Mutating a minibinder against a Hexacorallia Tox-ART-HYD1 domain-containing protein

The target is a Tox-ART-HYD1 domain-containing protein from Hexacorallia: MSKITLYHYTNKAGADGIDKSKVIKGSTYETPAQNRRHGTGVYFTSIAPNKNPKSILLNNYDDAGHVVNSKRLWAKIEWVVEVAIPVSDVKKVEGQGNRDIYLYRGDVKLSGLQCSIYENPYV

The starting binder is: QAEEEALAQAPRFRRVFVRQVRREAARAGNPALAALSDDEIIRRYGLEYVRRDRSWSEFMRRILAQ

Computed backbone of the complex, before any changes:
Amino acid sequence: MSKITLYHYTNKAGADGIDKSKVIKGSTYETPAQNRRHGTGVYFTSIAPNKNPKSILLNNYDDAGHVVNSKRLWAKIEWVVEVAIPVSDVKKVEGQGNRDIYLYRGDVKLSGLQCSIYENPYV
Amino acid sequence: QAEEEALAQAPRFRRVFVRQVRREAARAGNPALAALSDDEIIRRYGLEYVRRDRSWSEFMRRILAQ
Repeated sequence: MSKITLYHYTNKAGADGIDKSKVIKGSTYETPAQNRRHGTGVYFTSIAPNKNPKSILLNNYDDAGHVVNSKRLWAKIEWVVEVAIPVSDVKKVEGQGNRDIYLYRGDVKLSGLQCSIYENPYV
Repeated sequence: QAEEEALAQAPRFRRVFVRQVRREAARAGNPALAALSDDEIIRRYGLEYVRRDRSWSEFMRRILAQ
């Protein structure tokens, strides 16, 4: 089965909750780059932590000016949940041009998946 | 090149990277890696990580196999 490595960015509280439950809950439907409804689920990007962390904020949120001045938005990429997910379980939704967003329908149960939860060293 | 070296030495990157490497080393039962100083971890591994743009899990698997 072909798998893709995807990244769910979150704050510390979100990462702690996921680590305890071993579930990324889709009911927390934060969709920073979403302009159309695709239902509840877990949103990922294929953009890994990198030396230009603003690119992740721009991918996930529409307001570049607010991004540079918003502590709350920067906190949303301070922690990373990296998961190898079967490609058949996700759908790329706003991947045209400027956005790299994948949707997993429902909750992601981390048991049985290759998963790492770690602090983003670039933020 | 110099930009990447400066990034690997930045105080926040250094603090976070060293903490994560030591945590992974302890989890894997690799006391030699866990015992390295902050400077050794950054010098040996920090720049490689910054340059490679690879997943954390692939990076840690590689250095734990050494």

All structures and binding effects here are computed predictions, not measurements.

The first mutant of the binder, Q20→R + V50→L + S55→P + S57→Y, is predicted to destabilize the complex severely. The model cannot place it reliably on the target. Originally, S55 and S57 both hydrogen bond to target E82. Proline has no hydroxyl and tyrosine holds its own much farther out, so losing those bonds is a plausible cause, though the other mutations may contribute.

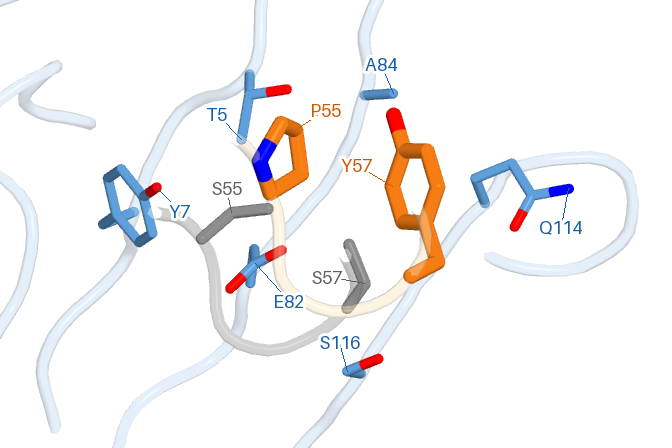
S57→Y and S55→P near target E82, Q114 and S116, with old side chains gray, new ones orange and target residues blue. Each close-up shows one of several predicted models, with close polar atoms joined by dashes; only those that persist from model to model count as bonds in the text.

Carrying Q20→N, the binder is predicted to bind far better than the starting design. In helix 2, the glutamine rests against target Y118, whereas the shorter asparagine hydrogen bonds to the backbone of target E119. Binder R54 also gains a backbone hydrogen bond to target Y7. A well-placed amide apparently outweighs the loss of salt bridges from binder E4 and R12. This becomes the baseline.

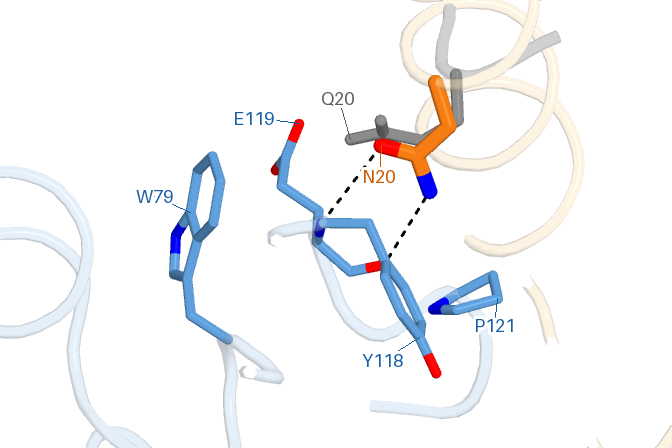
Q20→N beside target Y118, E119 and P121.

Predicted binding after S57→T is about the same. Threonine keeps the serine's hydrogen bonds to target E82 and S116 and, with its extra methyl group, also packs against target Q114. That alone is not enough to change the baseline.

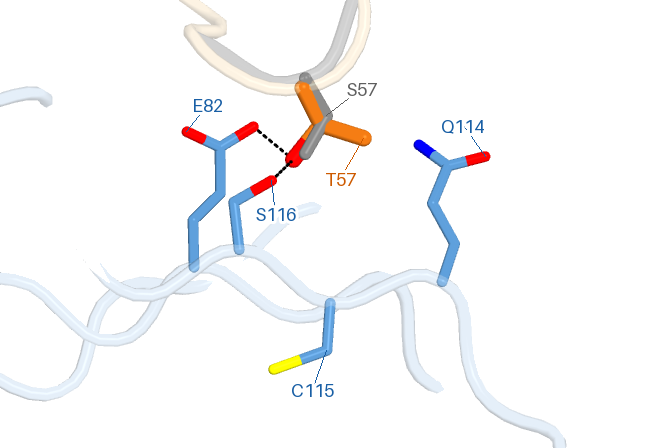
S57→T among target E82, Q114 and S116.

The model estimates that A10→S + S57→T boosts binding. T57 behaves as before, and binder L7 regains contact with target K51. Since S57→T alone is neutral, A10→S seems to matter, at least in this pairing. That loop position makes no lasting contact with the target as either residue, so any effect is presumably indirect. Both mutations are kept.

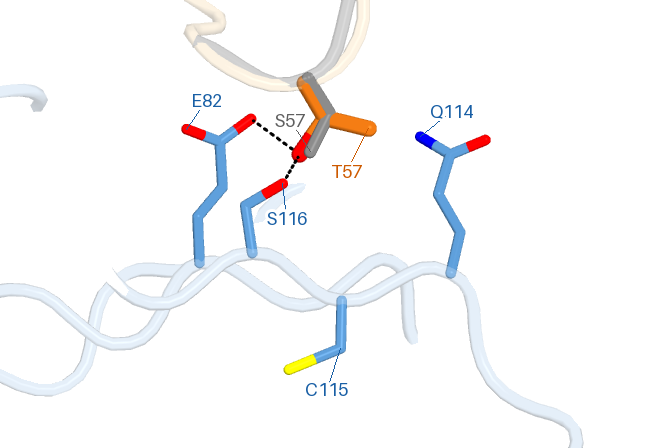
The S57→T part of this mutant, with target E82, Q114 and S116.

Relative to the baseline, E4→D + A35→S + V50→I + D53→S is predicted to favor complex formation. In helix 1, D4 forms a salt bridge with target K51 that E4 had lost. In helix 4, V50 only grazes target Y122, while the larger isoleucine packs against both it and K51. Binder positions 35 and 53 stay off the interface. Better engagement of K51 is a reasonable explanation, but no mutation is isolated. The whole set enters the baseline.

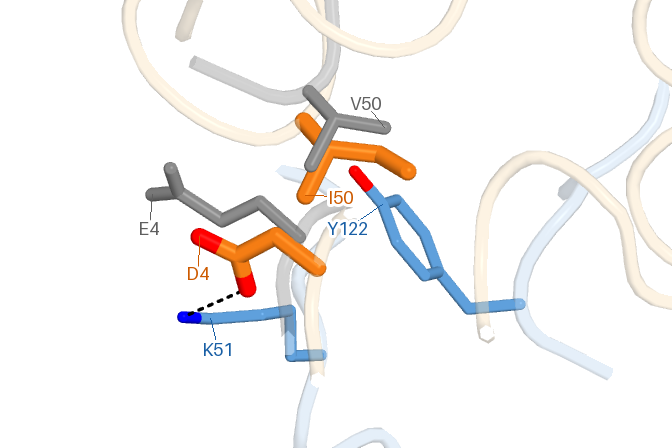
V50→I and E4→D with target K51 and Y122.

For predicted binding, F17→Y + R19→M + E24→D + R54→K is strongly detrimental. Methionine cannot keep R19's salt bridge to target E119, and binder R23 loses its own too. K54 retains the arginine's contacts but puts its positive charge near target K51, which loses binder D4 and L7. Binder positions 17 and 24 are marginal contacts to begin with, so I suspect the electrostatics.

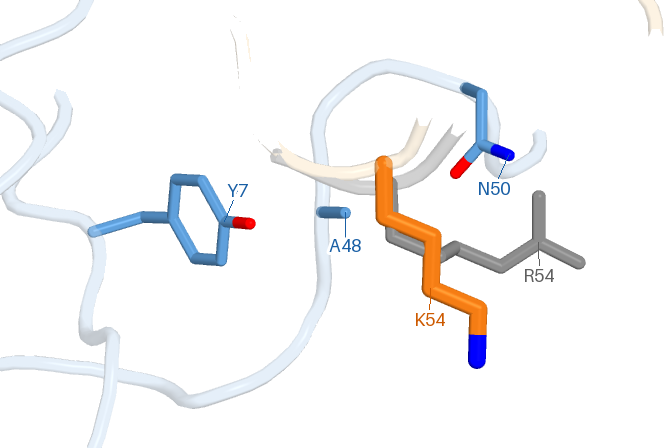
R54→K near target Y7, A48 and N50.

Q1→S + E24→D + A26→R + E58→P should leave the modeled complex about as stable as before. None of these binder positions has much contact with the target, and P58 only brushes target E82 and Q114. Binder S55 trades its hydrogen bond to target E82 for one to target Y7. The periphery seems tolerant, but the baseline stays.

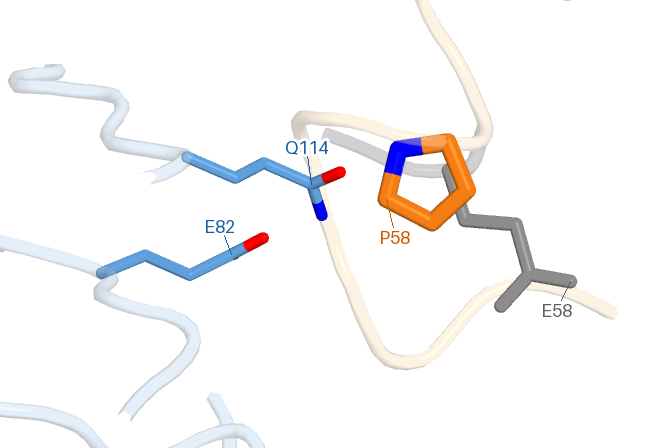
E58→P next to target E82 and Q114.

With N20→D, the binder is expected to bind far worse than the baseline. The hydrogen bond to the target E119 backbone disappears, the binder shifts, and its R23 loses the salt bridge to E119. Aspartate is nearly the same shape as asparagine, but it lacks the amide's hydrogen bond donor and brings a negative charge close to a glutamate. Either difference could explain the result.

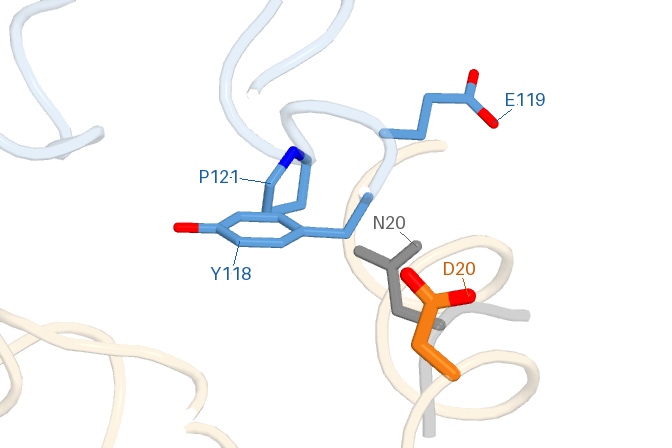
N20→D beside target Y118, E119 and P121.

Computed binding after F17→M + N20→E + Y49→K + R61→K is much weaker. E20 lies against target Y118 instead of bonding to the target backbone, again placing an acid near target E119. K49 hardly reaches target Y122, which the tyrosine packed against, K61 drops the hydrogen bond to target Q114, and M17 loses a faint contact. Given N20→D, binder position 20 is my main suspect.

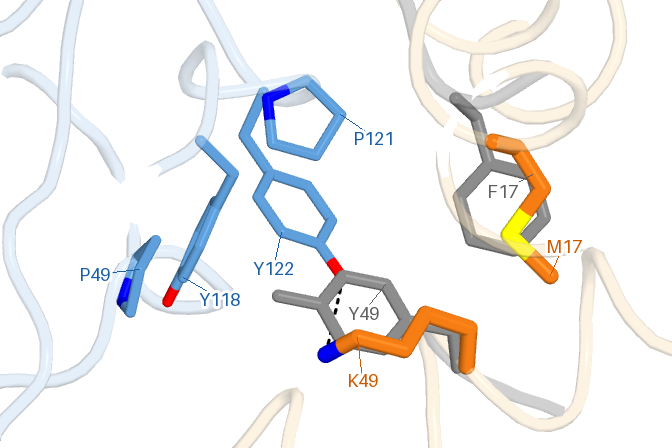
Y49→K and F17→M around target P49, Y118, P121 and Y122.

By the model's estimate, R19→Y + R23→L + I50→M + W56→Y sharply diminishes binding. Both arginines formed salt bridges with target E119, and neither replacement holds any contact, although binder R12 steps in. M50 keeps target Y122 but lets go of target K51. Y56 preserves the tryptophan's contacts with target E82 and Y118, so the damage more likely comes from the other mutations.

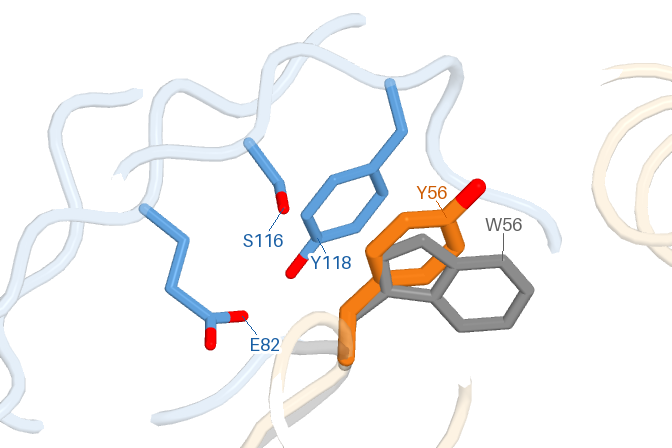
W56→Y with target E82, S116 and Y118.

Compared with the baseline, N20→R + S55→P + W56→H + T57→P is predicted to strongly disfavor complex formation. No trustworthy binding mode emerges. Binder residues 55 to 57, leading into helix 5, normally hold target E82 through side chains and backbone. The prolines remove hydroxyls and backbone NH groups, which probably dismantles that site, and the N20 amide is gone as well.

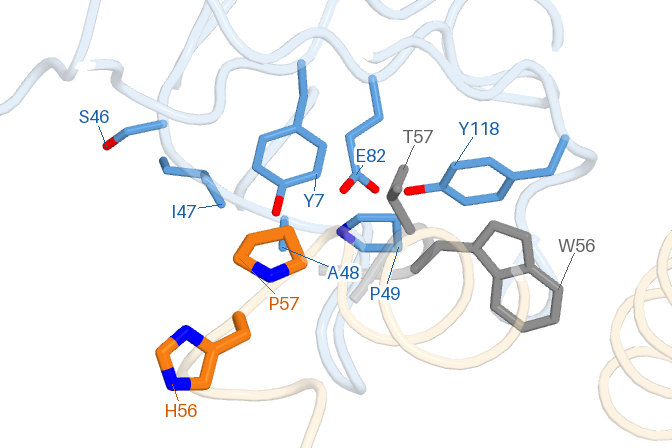
T57→P and W56→H laid onto the baseline pose, near target Y7, E82 and Y118.

R61→K comes out neutral for predicted binding. Lysine hydrogen bonds to target Q114 just as arginine does, and binder E58 joins in. Either long, basic side chain seems to serve here, and the baseline keeps R61.

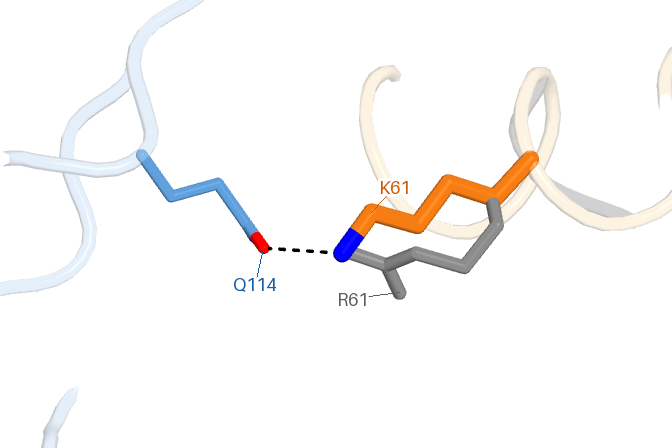
R61→K with target Q114.

The predicted outcome of F13→I + V16→F + W56→L + T57→K is a greatly destabilized complex. Again the model finds no dependable placement. In the baseline, F13 packs on target P121 and Y122, V16 on target E119 and P121, and W56 on target Y118. Shrinking the aromatics while enlarging the valine probably spoils that fit, and lysine lacks the T57 hydroxyl, but the effects cannot be separated.

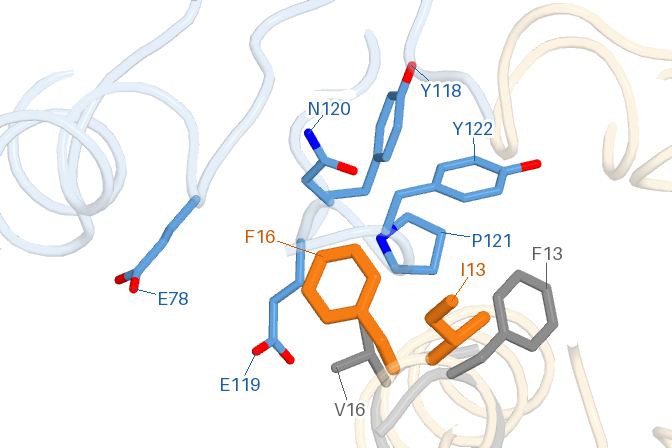
V16→F and F13→I laid onto the baseline pose, near target E119, P121 and Y122.

A binder carrying N20→Q + R23→W + E24→Q + Y49→V is predicted to bind much worse than the baseline. Q20, W23 and Q24 all fail to hold the target, so target E119 loses both the backbone hydrogen bond and a salt bridge. V49 swaps ring packing for a backbone hydrogen bond to target Y122. The reversal at binder position 20 fits the idea that the amide's reach matters.

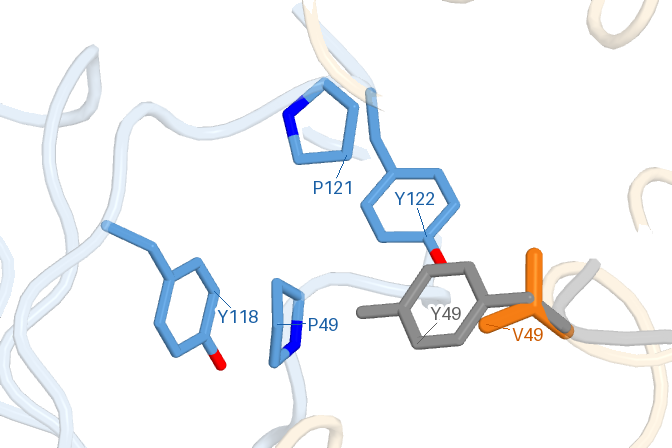
Y49→V near target P49, Y118, P121 and Y122.

After Y49→R, predicted binding is essentially unchanged. Arginine only skims target P49, Y118 and Y122, where the tyrosine sat against Y122, and binder R23 loses its salt bridge. The contacts would suggest a loss, so they don't explain this result, but the ring appears dispensable. The baseline keeps Y49.

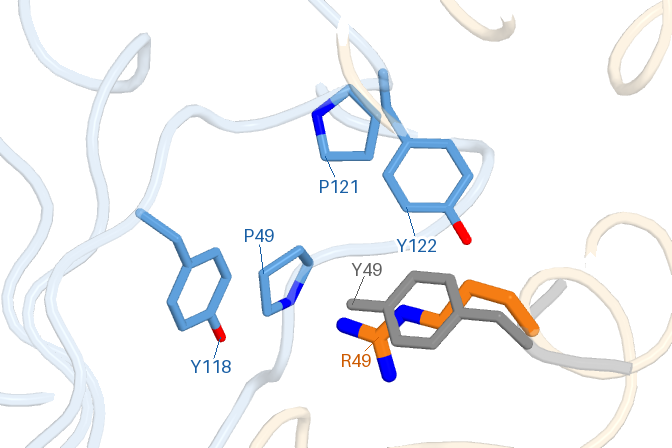
Y49→R near target P49, Y118 and Y122.

The model estimates that F17→M + R23→K + I50→M + R61→K greatly reduces binding. K23 does not keep the salt bridge to target E119. As in the earlier I50→M mutant, target K51 loses contact with binder residues 4, 7 and 50. M17 packs on target P121 and K61 keeps its hydrogen bond, so R23→K and I50→M look the likelier causes.

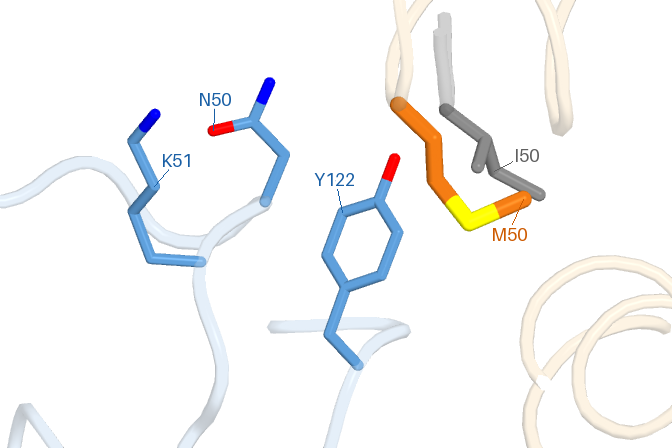
I50→M with target N50, K51 and Y122.

Against the baseline, R12→Q seems to leave predicted complex formation unaffected. Glutamine still packs on target V123 and adds a hydrogen bond to its backbone. R12 has no salt bridge in the baseline, which may be why its charge is not missed. The mutation is not kept.

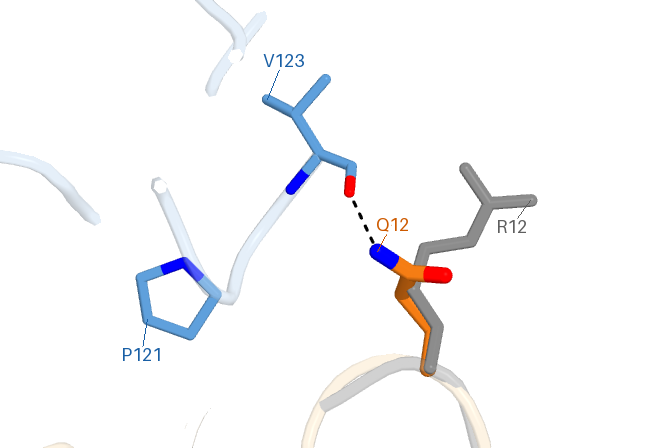
R12→Q beside target P121 and V123.

In the model, N20→R + W56→M is detrimental to binding. R20 hydrogen bonds to target S116 instead of the E119 backbone. M56 still packs on target Y118 but loses the backbone hydrogen bond to target E82, and binder R54 comes away from target Y7 and A48. Either mutation could be responsible.

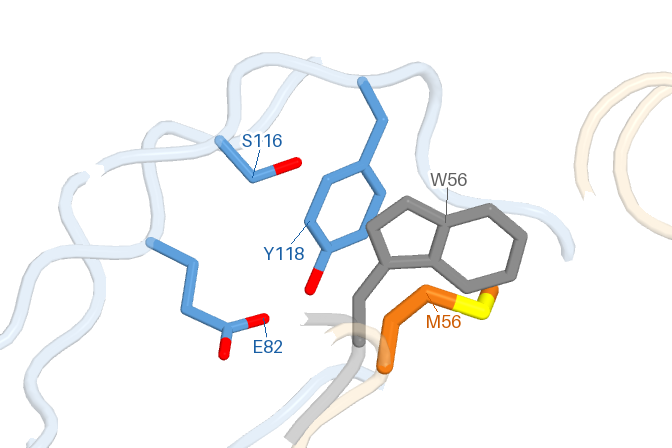
W56→M with target E82, S116 and Y118.

L7→D + R54→E is predicted to destabilize the complex. D7 makes a salt bridge with target K51, but gives up the leucine's packing against that residue and target Y122. E54 loses the arginine's contacts with target Y7 and A48. The new charge pair apparently does not repay those losses.

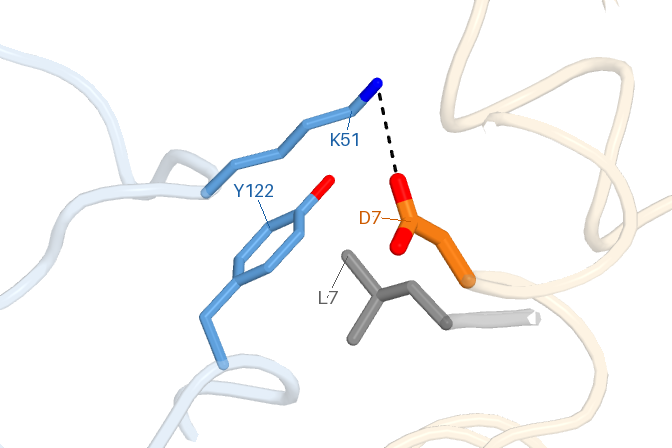
L7→D with target K51 and Y122.

The best design overall carries E4→D + A10→S + Q20→N + A35→S + V50→I + D53→S + S57→T. It has a confidently modeled interface and is predicted to bind far better than the start.

Its sequence is: QAEDEALAQSPRFRRVFVRNVRREAARAGNPALASLSDDEIIRRYGLEYIRRSRSWTEFMRRILAQ

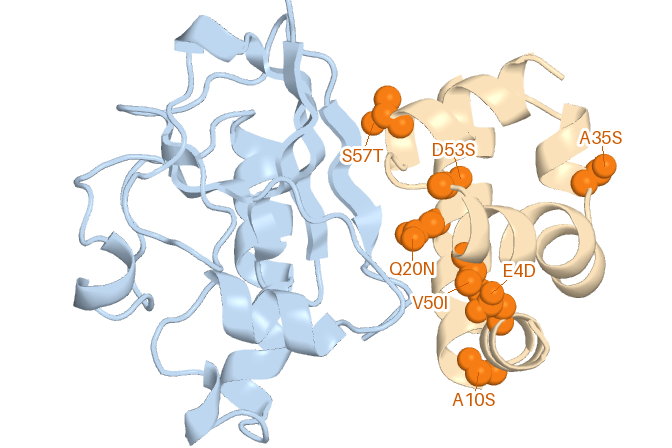
The final complex, with the target pale blue, the binder pale orange and the mutated side chains as orange spheres.

So what does this target want? The predictions most clearly favor asparagine at binder position 20, a short, neutral amide that bonds to the backbone of target E119, with arginines at 19 and 23 pairing with that glutamate's side chain. They also favor nonpolar packing around target P121 and Y122 from binder L7, F13, V16 and I50, plus an acid at binder position 4 for target K51. At target E82, they favor small hydroxyl side chains at binder positions 55 and 57 and an aromatic at 56 that lies against target Y118, with binder R54 reaching target Y7 and A48. Apart from position 20, these preferences rest mostly on combined mutations.

Binder positions 12, 49 and 61 each tolerate a substitution. The changes to avoid, going by the predictions, are an acid or a longer side chain at 20 and, less certainly, prolines at 55 or 57, methionine at 50, and removing the arginines that hold target E119.